# Designing a nanobody against flavin reductase

The target is flavin reductase from Pseudomonadota: MPELNPAEFRHAASRFTTGVTVITSLARNKEIIGMTANSFMTVSLSPPTVLVSVMNGRTLNAIEHSGKFAINVLPAAAKDISNHFAGRPVPGLTPDFAKSRGMPKLKEAIAYFDCRIEKFIQVADHTLLVAKVNDCCYKDVEDPLIFFSSQYHSLNAEI

The starting nanobody, numbered sequentially along its chain: QVQLVESGGGLVQAGGSLRLSCAASGFTYDNLFMWWYRQAPGKEREWVAAINTGSGDTWYADSVKGRFTISRDNAKNTVYLQMNSLKPEDTAVYYCNVSNADVNFPYFSYWGQGTQVTVSA

The predicted pose of the binder on its target:
């Protein structure tokens, strides 16, 4: 059978709208490290369980070592933070972190989940991080950053 | 700053060969998809070939299979398109594109300026 064209697969996947998160952890040297991801999903209320799919890289290596990470859901205004953690550093941008007993929390996050790994599941060039949530918090007043058609968006009017 | 620089285009007779280069800089990810597309005058841009620079996996459009080879030099952050047995219908502007290999979040997808390939009968 013909191999599926990766450009066609990527284009089809781009039709699915998501929020945007930054996955954060600590490297061995205590450096804050993170990556942008839109693969976040909730799995279970009891026990409180989440999943995220991540690629090989420095952030995954840190999480494999520590067994811990946080999920930071981004507001509409945080496009530059998303780009920074997506491998496109913005000159002069220094991400701002709140005090946290857990893994690093972005000050602008509209939701935060402090996570402990339950399972690593390797699937092709990604690893699924199944994790229990130790703590979470949220803000009600800010709109989320949205990703659709390979572009950032904000919410429009309620239908 | 992300930059892509294509080179190696030119005029060649049918049956000849060219090697295109795409030098990429400004990325912090280990795994990238690097793509070649082409656009002939009055036509839609079409995909030609792709490589995952981490795994080395390659993909080709049916119209170029067996004639074109995509390859990489990770030390130089450069991807090549070796084009053999060129035909007049291969005449187009060839574009390099780079994106992260994460199919769910191609947050950086950048295009080069393109390089002209002209194949004469």
């Amino acid at each position: 059978m013909p191999e599926l064209n990766p450009a066609e697969f990527r284009h089809a996947a781009s039709r699915f709208t998501t929020g945007v998160t930054v996955i954060t952890s600590l490297a061995r040297n205590k450096e804050i490290i993170g990556m942008t991801a839109n693969s976040f999903m909730t799995v279970s209320l009891s026990p409180p369980t989440v999943l995220v799919s991540v690629m090989n890289g420095r952030t995954l290596n840190a999480i494999e070592h520590s067994g811990k990470f946080a999920i930071n859901v981004l507001p509409a205004a945080a496009k530059d933070i998303s780009n920074h953690f997506a491998g496109r550093p913005v000159p002069g941008l220094t991400p701002d972190f709140a005090k946290s007993r857990g893994m690093p929390k972005l000050k602008e996050a509209i939701a935060y989940f402090d996570c402990r790994i339950e399972k690593f599941i390797q699937v092709a060039d990604h690893t699924l991080l199944v994790a229990k949530v130790n703590d979470c918090c949220y803000k009600d007043v800010e709109d989320p950053l949205i990703f659709f058609s390979s572009q950032y968006h904000s919410l429009n009017a309620e239908i | 700053q992300v930059q892509l620089v294509e080179s190696g285009g030119g005029l060649v007779q049918a049956g000849g060969s060219l090697r295109l280069s795409c030098a990429a800089s400004g990325f912090t990810y280990d795994n990238l998809f690097m793509w070649w597309y082409r656009q002939a005058p009055g036509k839609e841009r079409e995909w030609v070939a792709a490589i995952n620079t981490g795994s080395g996996d390659t993909w080709y459009a049916d119209s170029v299979k067996g004639r074109f080879t995509i390859s990489r030099d990770n030390a130089k952050n450069t991807v090549y398109l070796q084009m053999n047995s060129l035909k007049p219908e291969d005449t187009a502007v060839y574009y390099c594109n780079v994106s992260n290999a994460d199919v769910n979040f191609p947050y950086f997808s950048y295009w080069g300026q393109g390089t002209q390939v002209t194949v004469s009968a």

All structures here are computed, and every effect on binding is a prediction drawn from them, not a measurement.

## Asp30Glu/Phe33Leu/Ser99Arg

This candidate lengthens an acid and trims an aromatic in CDR1, and adds a positive charge in CDR3. The starting nanobody has no reliable placement on the target, so the old residues have no assignable partners. Predicted affinity declines from the running best, which is the starting design. The candidate is also unplaced, leaving the cause unknown.

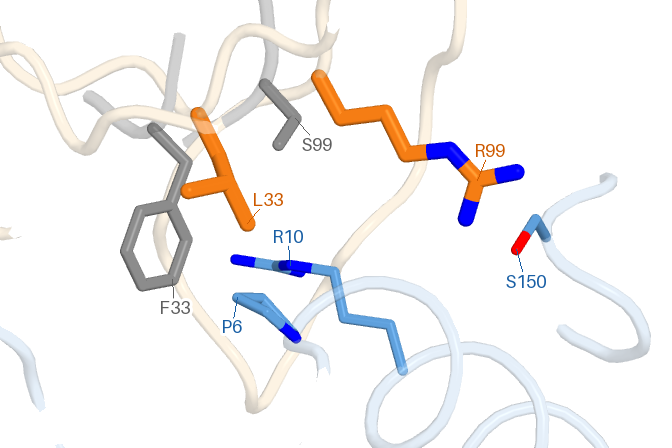
Ser99Arg and Phe33Leu near Pro6, Arg10 and Ser150, with old side chains gray, new ones orange and target residues blue. Here and below, any dashes link polar atoms that lie close in one sampled model; the text counts only contacts that most of the models share.

## Gly26Leu/Ser99Arg/Phe105Leu

Leucine replaces a flexible CDR1 glycine and a CDR3 phenylalanine, alongside Ser99Arg. None of the old residues has known contacts. Carrying these substitutions, the binder is expected to attach less firmly, and its position stays uncertain. Both candidates so far share Arg99, but neither isolates it.

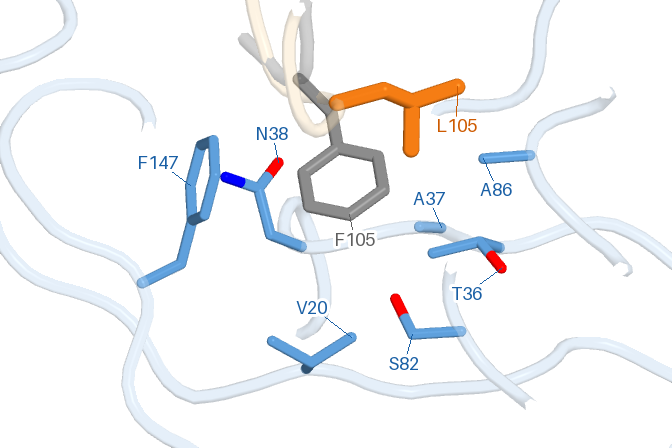
Phe105Leu near target residues including Val20, Thr36, Asn38 and Phe147.

## Phe108Glu

A CDR3 aromatic with no established partner becomes an acid. Swapped into the running best, the change does not appreciably alter predicted binding. No dependable binding mode emerges, and the substitution is set aside.

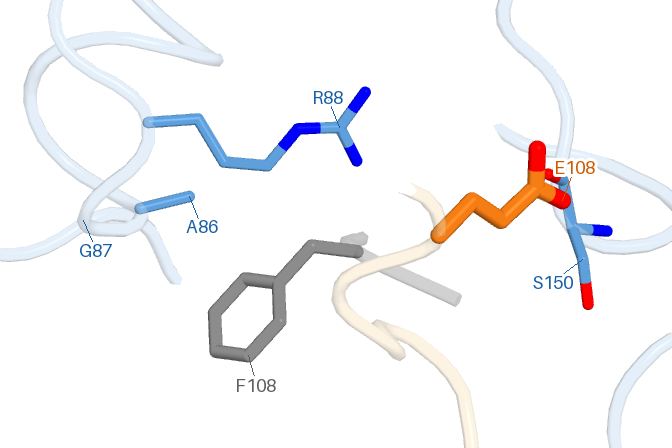
Phe108Glu near the target's Ala86, Gly87, Arg88 and Ser150.

## Tyr29Leu/Trp59Asp/Ala101Asn

Aromatic rings leave CDR1 and CDR2, and a CDR3 alanine becomes polar, all at positions with unknown contacts. The computed affinity falls below that of the running best. Losing large nonpolar surfaces could be costly, but there is no trustworthy complex to confirm that reading.

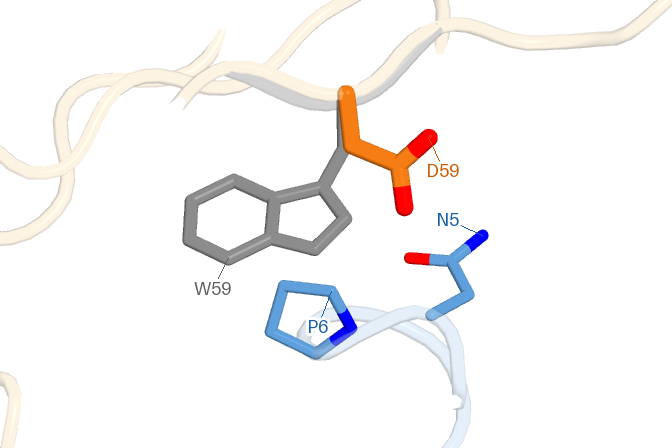
Trp59Asp near the target's Asn5 and Pro6, with the old binder laid onto the new pose.

## Phe33Asp/Pro106Asp/Tyr107Asp

Aspartate replaces three ring-bearing residues, one in CDR1 and two in CDR3, whose partners are undefined. With these substitutions the binder is predicted to hold the target less firmly, and it remains unplaced. Carboxylates are costly to bury without a partner, which may contribute.

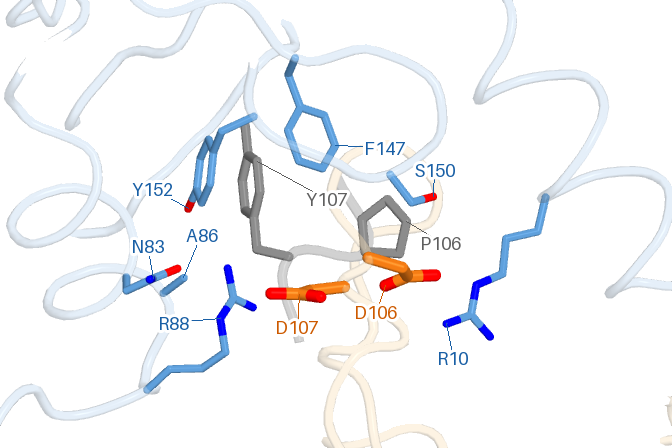
Tyr107Asp and Pro106Asp near target residues including Arg10, Arg88, Phe147 and Tyr152.

## Tyr29Trp

A CDR1 tyrosine with no assigned contacts becomes a larger aromatic. The change leaves modelled binding about where it was, with the docking still unresolved. The starting design remains the running best.

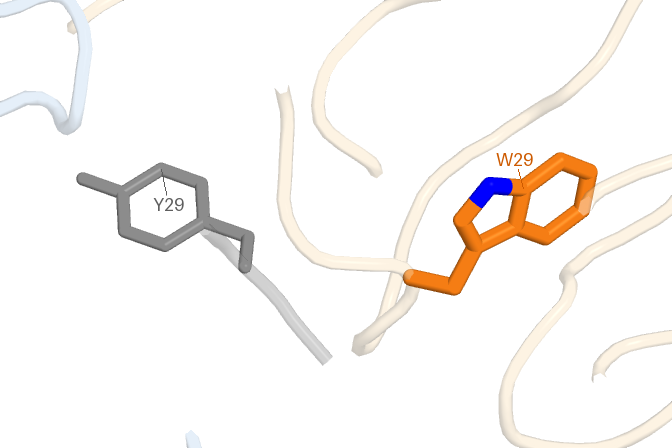
Tyr29Trp, with the old binder laid onto the new pose and no target residue close enough to draw.

## Ser99Val/Phe105Arg/Phe108Glu

In CDR3, a serine becomes nonpolar and two phenylalanines take opposite charges. None had an identifiable partner. Predicted affinity shows a large improvement, and this candidate becomes the running best.

The nanobody now has a defined position. Its Val99 rests against the target's helical Arg10, and its Arg105 lies along the target's Met35, Thr36 and Ala86. Its Glu108 forms a salt bridge with the target's Lys79, makes a backbone hydrogen bond to Arg88, and touches Gln151 and Tyr152. Charge pairing plausibly helps fix the loop. However, Phe108Glu alone made no difference, so the credit belongs to the combination.

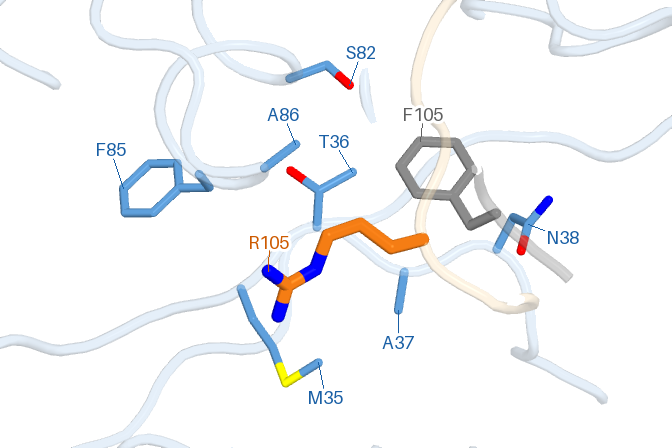
Phe105Arg near target residues including Met35, Thr36, Phe85 and Ala86.

## Tyr107Ile

The binder's Tyr107, in CDR3, lies against Arg88 in a target loop, and here becomes a branched aliphatic residue. Carrying Tyr107Ile, the binder is expected to attach less firmly.

Ile107 still meets the target's Arg88 and adds Ala86, while binder Trp35 reaches target Arg10. However, the binder loses Phe33's contact with target Pro6, Pro106's contact with target Tyr152, and Glu108's hydrogen bond to target Arg88. A flat aromatic face probably suits the arginine better than a branched chain does.

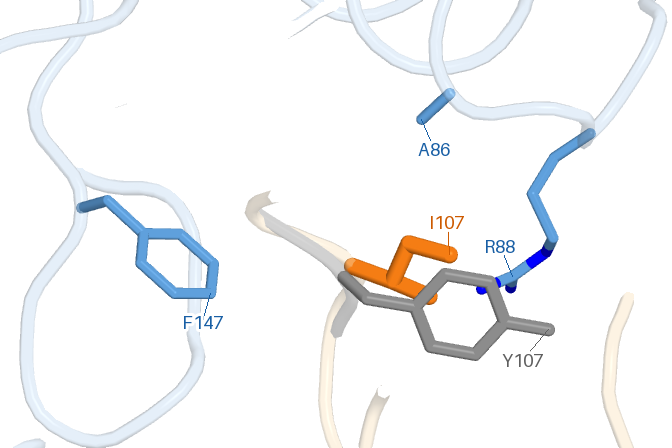
Tyr107Ile near the target's Ala86, Arg88 and Phe147.

## Val103Arg/Pro106Ala/Tyr107Pro

In CDR3, Val103 only grazes the target's Phe9, Arg10 and Asn38, and Tyr107 covers its Arg88. The binder's Pro106 nestles among the target's Val20, Thr36, Ala37, Asn38, Phe147 and Tyr152. Swapped into the running best, these changes severely impair predicted binding.

The defined placement disappears. Moving the proline could reshape the loop and partly empty a largely nonpolar pocket, while the new arginine might be repelled by the target's Arg10. These effects cannot be separated.

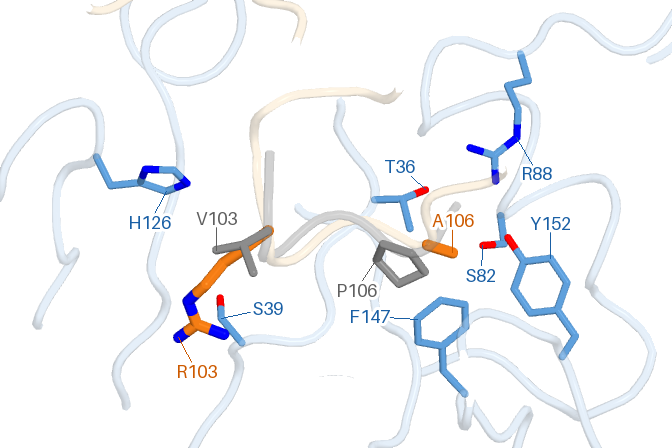
Pro106Ala and Val103Arg near target residues including Thr36, His126, Phe147 and Tyr152.

## Val99Glu/Arg105Lys/Glu108Phe

These CDR3 substitutions alter Val99, beside the target's Arg10; Arg105, along its Met35, Thr36 and Ala86; and Glu108, paired with its Lys79. The modelled affinity drops far below that of the running best, and the binder no longer docks convincingly. Phenylalanine cannot make the salt bridge, and glutamate may fit poorly in valine's place, but neither is tested alone here.

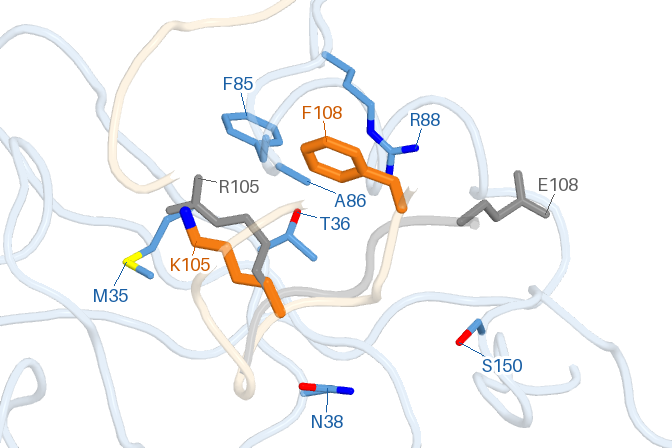
Glu108Phe and Arg105Lys near target residues including Met35, Ala86, Arg88 and Ser150.

## Trp35Phe/Asp102Leu/Val103Ile

The binder's Trp35, in CDR1, covers the target's helical Pro6 and Ala7. In CDR3, Asp102 touches the target's Met55 and hydrogen-bonds to its His126, while Val103 makes only glancing contact. With all three replaced, the binder is predicted to attach far less firmly.

No reliable complex remains. Leucine cannot reproduce the aspartate's side-chain hydrogen bonding, and phenylalanine offers less surface than tryptophan, so either could contribute.

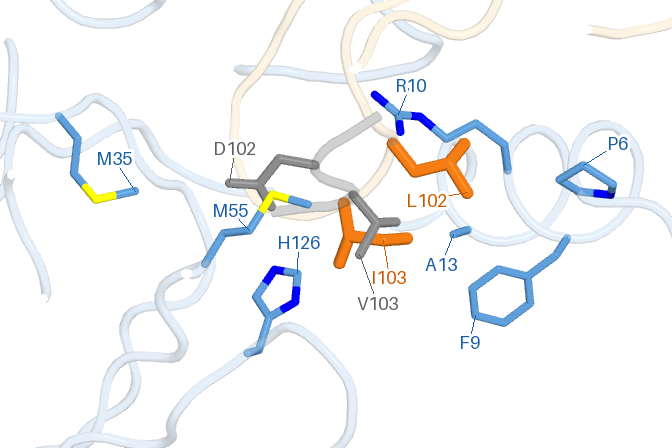
Asp102Leu and Val103Ile near target residues including Phe9, Met55 and His126, with the variant laid onto the earlier design's pose.

## Arg105Ala

This substitution cuts back the CDR3 side chain lying along the target's Met35, Thr36 and Ala86. It leaves predicted binding essentially unaltered, and the running best keeps arginine.

Ala105 just brushes the target's Arg10, Thr36 and Asn38. Binder Trp35 gains contact with target Arg10, while binder Pro106 loses target Tyr152. Neither arginine's length nor its charge appears essential in this design.

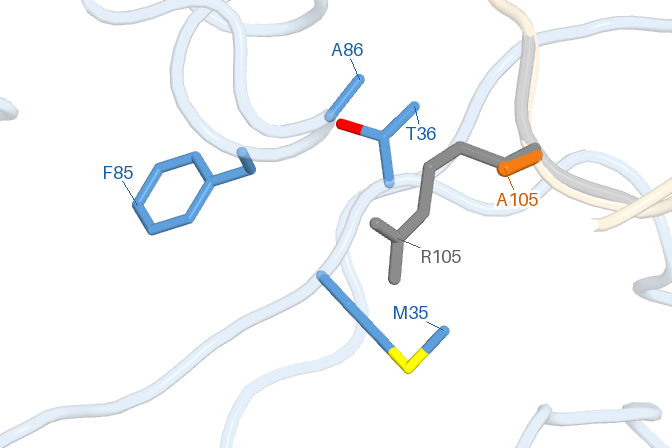
Arg105Ala near the target's Met35, Thr36, Phe85 and Ala86.

## Asn104Phe

The binder's Asn104, in CDR3, pairs backbone to backbone with the target's Asn38, touches Ser39, and hydrogen-bonds to the strand residues Ser53 and His126. With phenylalanine here, computed affinity declines steeply from the running best.

Phe104 keeps the backbone bond and sits against the target's Ser39 and Ser53, but the hydrogen bonds to Ser53 and His126 are gone. This polar site seems to need a compact hydrogen-bonding group, for which nonpolar bulk is a poor substitute.

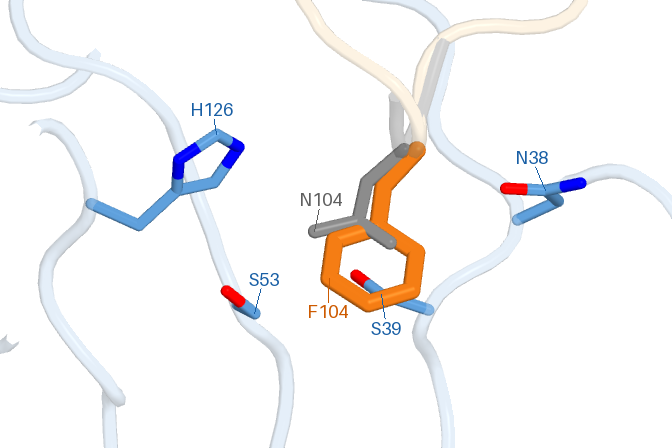
Asn104Phe near the target's Asn38, Ser39, Ser53 and His126.

## Asn100Leu

In CDR3, Asn100 hydrogen-bonds through its backbone to the target's Arg10. Carrying the similarly sized but nonpolar leucine, the binder is expected to attach much less firmly.

It also loses its settled position. The contacts do not explain this, since leucine has the same backbone atoms; an effect on loop shape is one possibility.

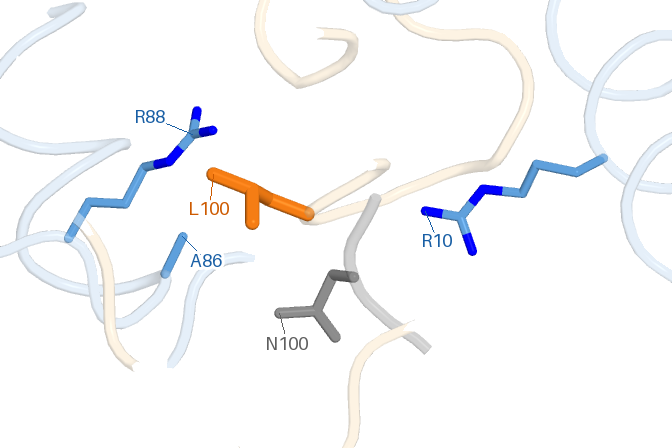
Asn100Leu near the target's Arg10, Ala86 and Arg88, with the variant laid onto the earlier design's pose.

## Tyr107Trp

The CDR3 ring lying against the target's Arg88 is enlarged. Swapped into the running best, Tyr107Trp boosts predicted binding and is carried forward.

Trp107 has the same partner, so no new contact accounts for the gain. Its broader, electron-rich ring may interact better with the arginine's positive charge. That fits the predicted order here: tryptophan, then tyrosine, then isoleucine.

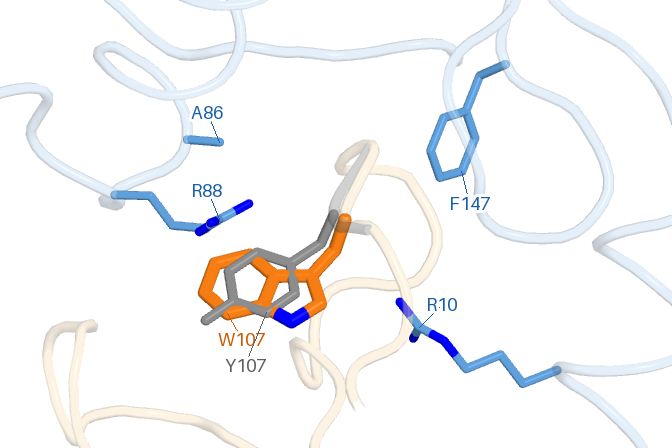
Tyr107Trp near the target's Arg10, Ala86, Arg88 and Phe147.

## Phe33Asn/Trp59Tyr/Tyr110Ile

The binder's Phe33 in CDR1 and Trp59 in CDR2 both rest on the target's Pro6, and Trp59 also hydrogen-bonds to its Glu3. In CDR3, Tyr110 touches and hydrogen-bonds to the target's Arg88. Replacing all three brings a large decline in predicted affinity.

Asn33 hardly reaches the proline, and neither Tyr59 nor Ile110 holds a lasting contact. The original aromatics probably support both patches, although their individual shares are unknown.

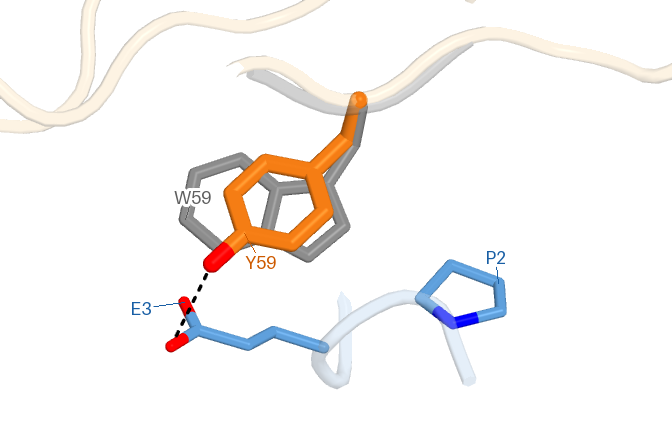
Trp59Tyr near the target's Pro2 and Glu3, with the old binder laid onto the new pose.

## Asn100Pro

Proline replaces the CDR3 asparagine whose backbone bonds to the target's Arg10. Carrying Asn100Pro, the binder is predicted to attach more firmly, and it becomes the running best.

Pro100 keeps the bond and also leans against that arginine. Binder Thr28 gains a hydrogen bond to the target's Gly87 backbone and contact with its Pro89, and binder Arg105 bonds to the target's Ala86 backbone. Meanwhile, binder Pro106 loses target Tyr152, and binder Tyr110 loses target Arg88. Since leucine fared badly here, nonpolar character alone is an unlikely explanation. Proline more plausibly holds the loop in a suitable shape.

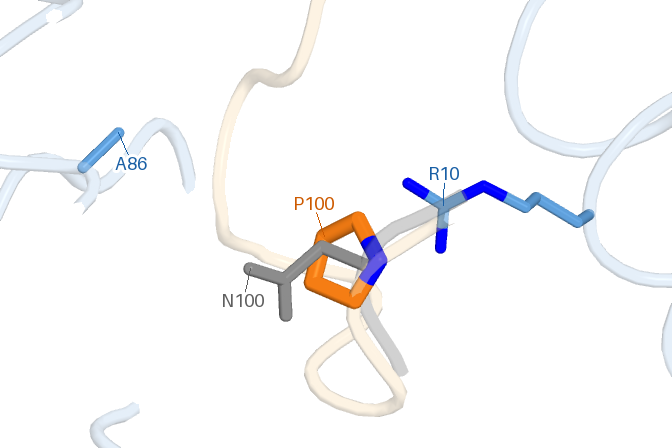
Asn100Pro near the target's Arg10 and Ala86.

## Tyr29Leu/Met34Tyr/Val103Ile

In CDR1, Tyr29 skims the target's Met55, Ala86 and Gly87, while Met34 has no consistent partner. In CDR3, Val103 lightly touches the target's Phe9, Arg10 and Asn38. Together, the substitutions boost modelled binding and are kept.

Leu29 settles against the target's Gly87 and Ile103 against its Phe9, while Tyr34 makes no stable contact. Binder Trp59 adds packing with target Glu3, and binder Tyr110 regains its hydrogen bond to target Arg88. Binder Glu108 loses its bond to that arginine and its contact with target Gln151. A closer nonpolar fit may explain the gain, though no substitution is isolated. Tyr29Leu and Val103Ile each appeared in a losing candidate, so a group's failure need not condemn every member.

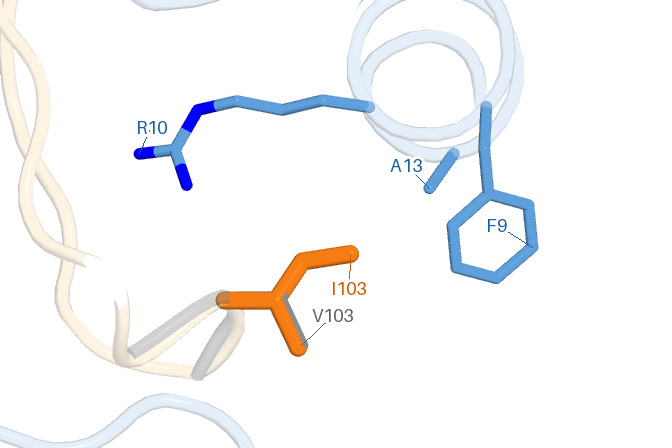
Val103Ile near the target's Phe9, Arg10 and Ala13.

## The resulting design

That candidate is the best overall: QVQLVESGGGLVQAGGSLRLSCAASGFTLDNLFYWWYRQAPGKEREWVAAINTGSGDTWYADSVKGRFTISRDNAKNTVYLQMNSLKPEDTAVYYCNVVPADINRPWESYWGQGTQVTVSA

It carries Tyr29Leu/Met34Tyr/Ser99Val/Asn100Pro/Val103Ile/Phe105Arg/Tyr107Trp/Phe108Glu. It is predicted to bind far better than the starting nanobody, with a confidently modelled interface.

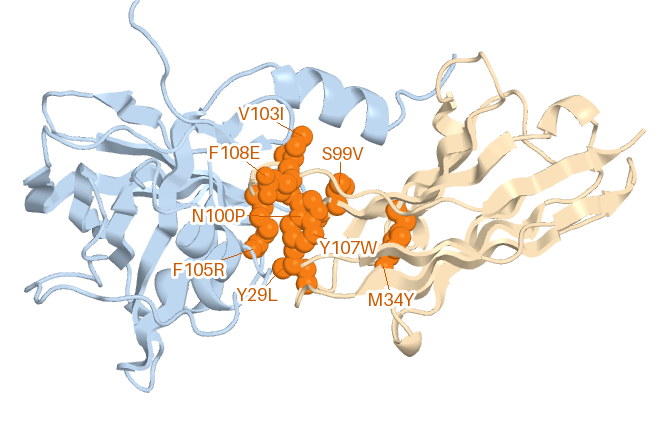
The final complex, with the target pale blue, the binder pale orange and side chains that differ from the start as orange spheres.

## What this target wants from a binder

The predictions favor a CDR3 that combines a constrained shape with well-placed polar groups. Proline suits binder position 100, and Pro106 occupies the pocket lined by the target's Val20, Phe147 and Tyr152. Binder Asn104 supplies hydrogen bonds to the target's Ser53 and His126, with Asp102 also engaging that histidine. An acid at binder position 108 pairs with the target's Lys79, though it does not suffice alone. Binder position 107 favors a broad aromatic against the target's Arg88, while position 105 accepts arginine or alanine.

Along the target's N-terminal helix, the favored design places aliphatic Val99 and Ile103 against Arg10 and Phe9. Its aromatic Phe33, Trp35 and Trp59 gather around the target's Pro6, and framework Trp47 meets the target's Asn5 and Ala7. Backbone bonds from binder Thr28, Asn104 and Ser109 reach the target's Gly87, Asn38 and Ser150, respectively.

The clearest substitutions to avoid, on these predictions, are phenylalanine at binder position 104, leucine at 100 and isoleucine at 107. Removing the binder's Pro106, its acids at 102 and 108, or its aromatics around the target's Pro6 also looks risky, although that evidence comes only from combined substitutions.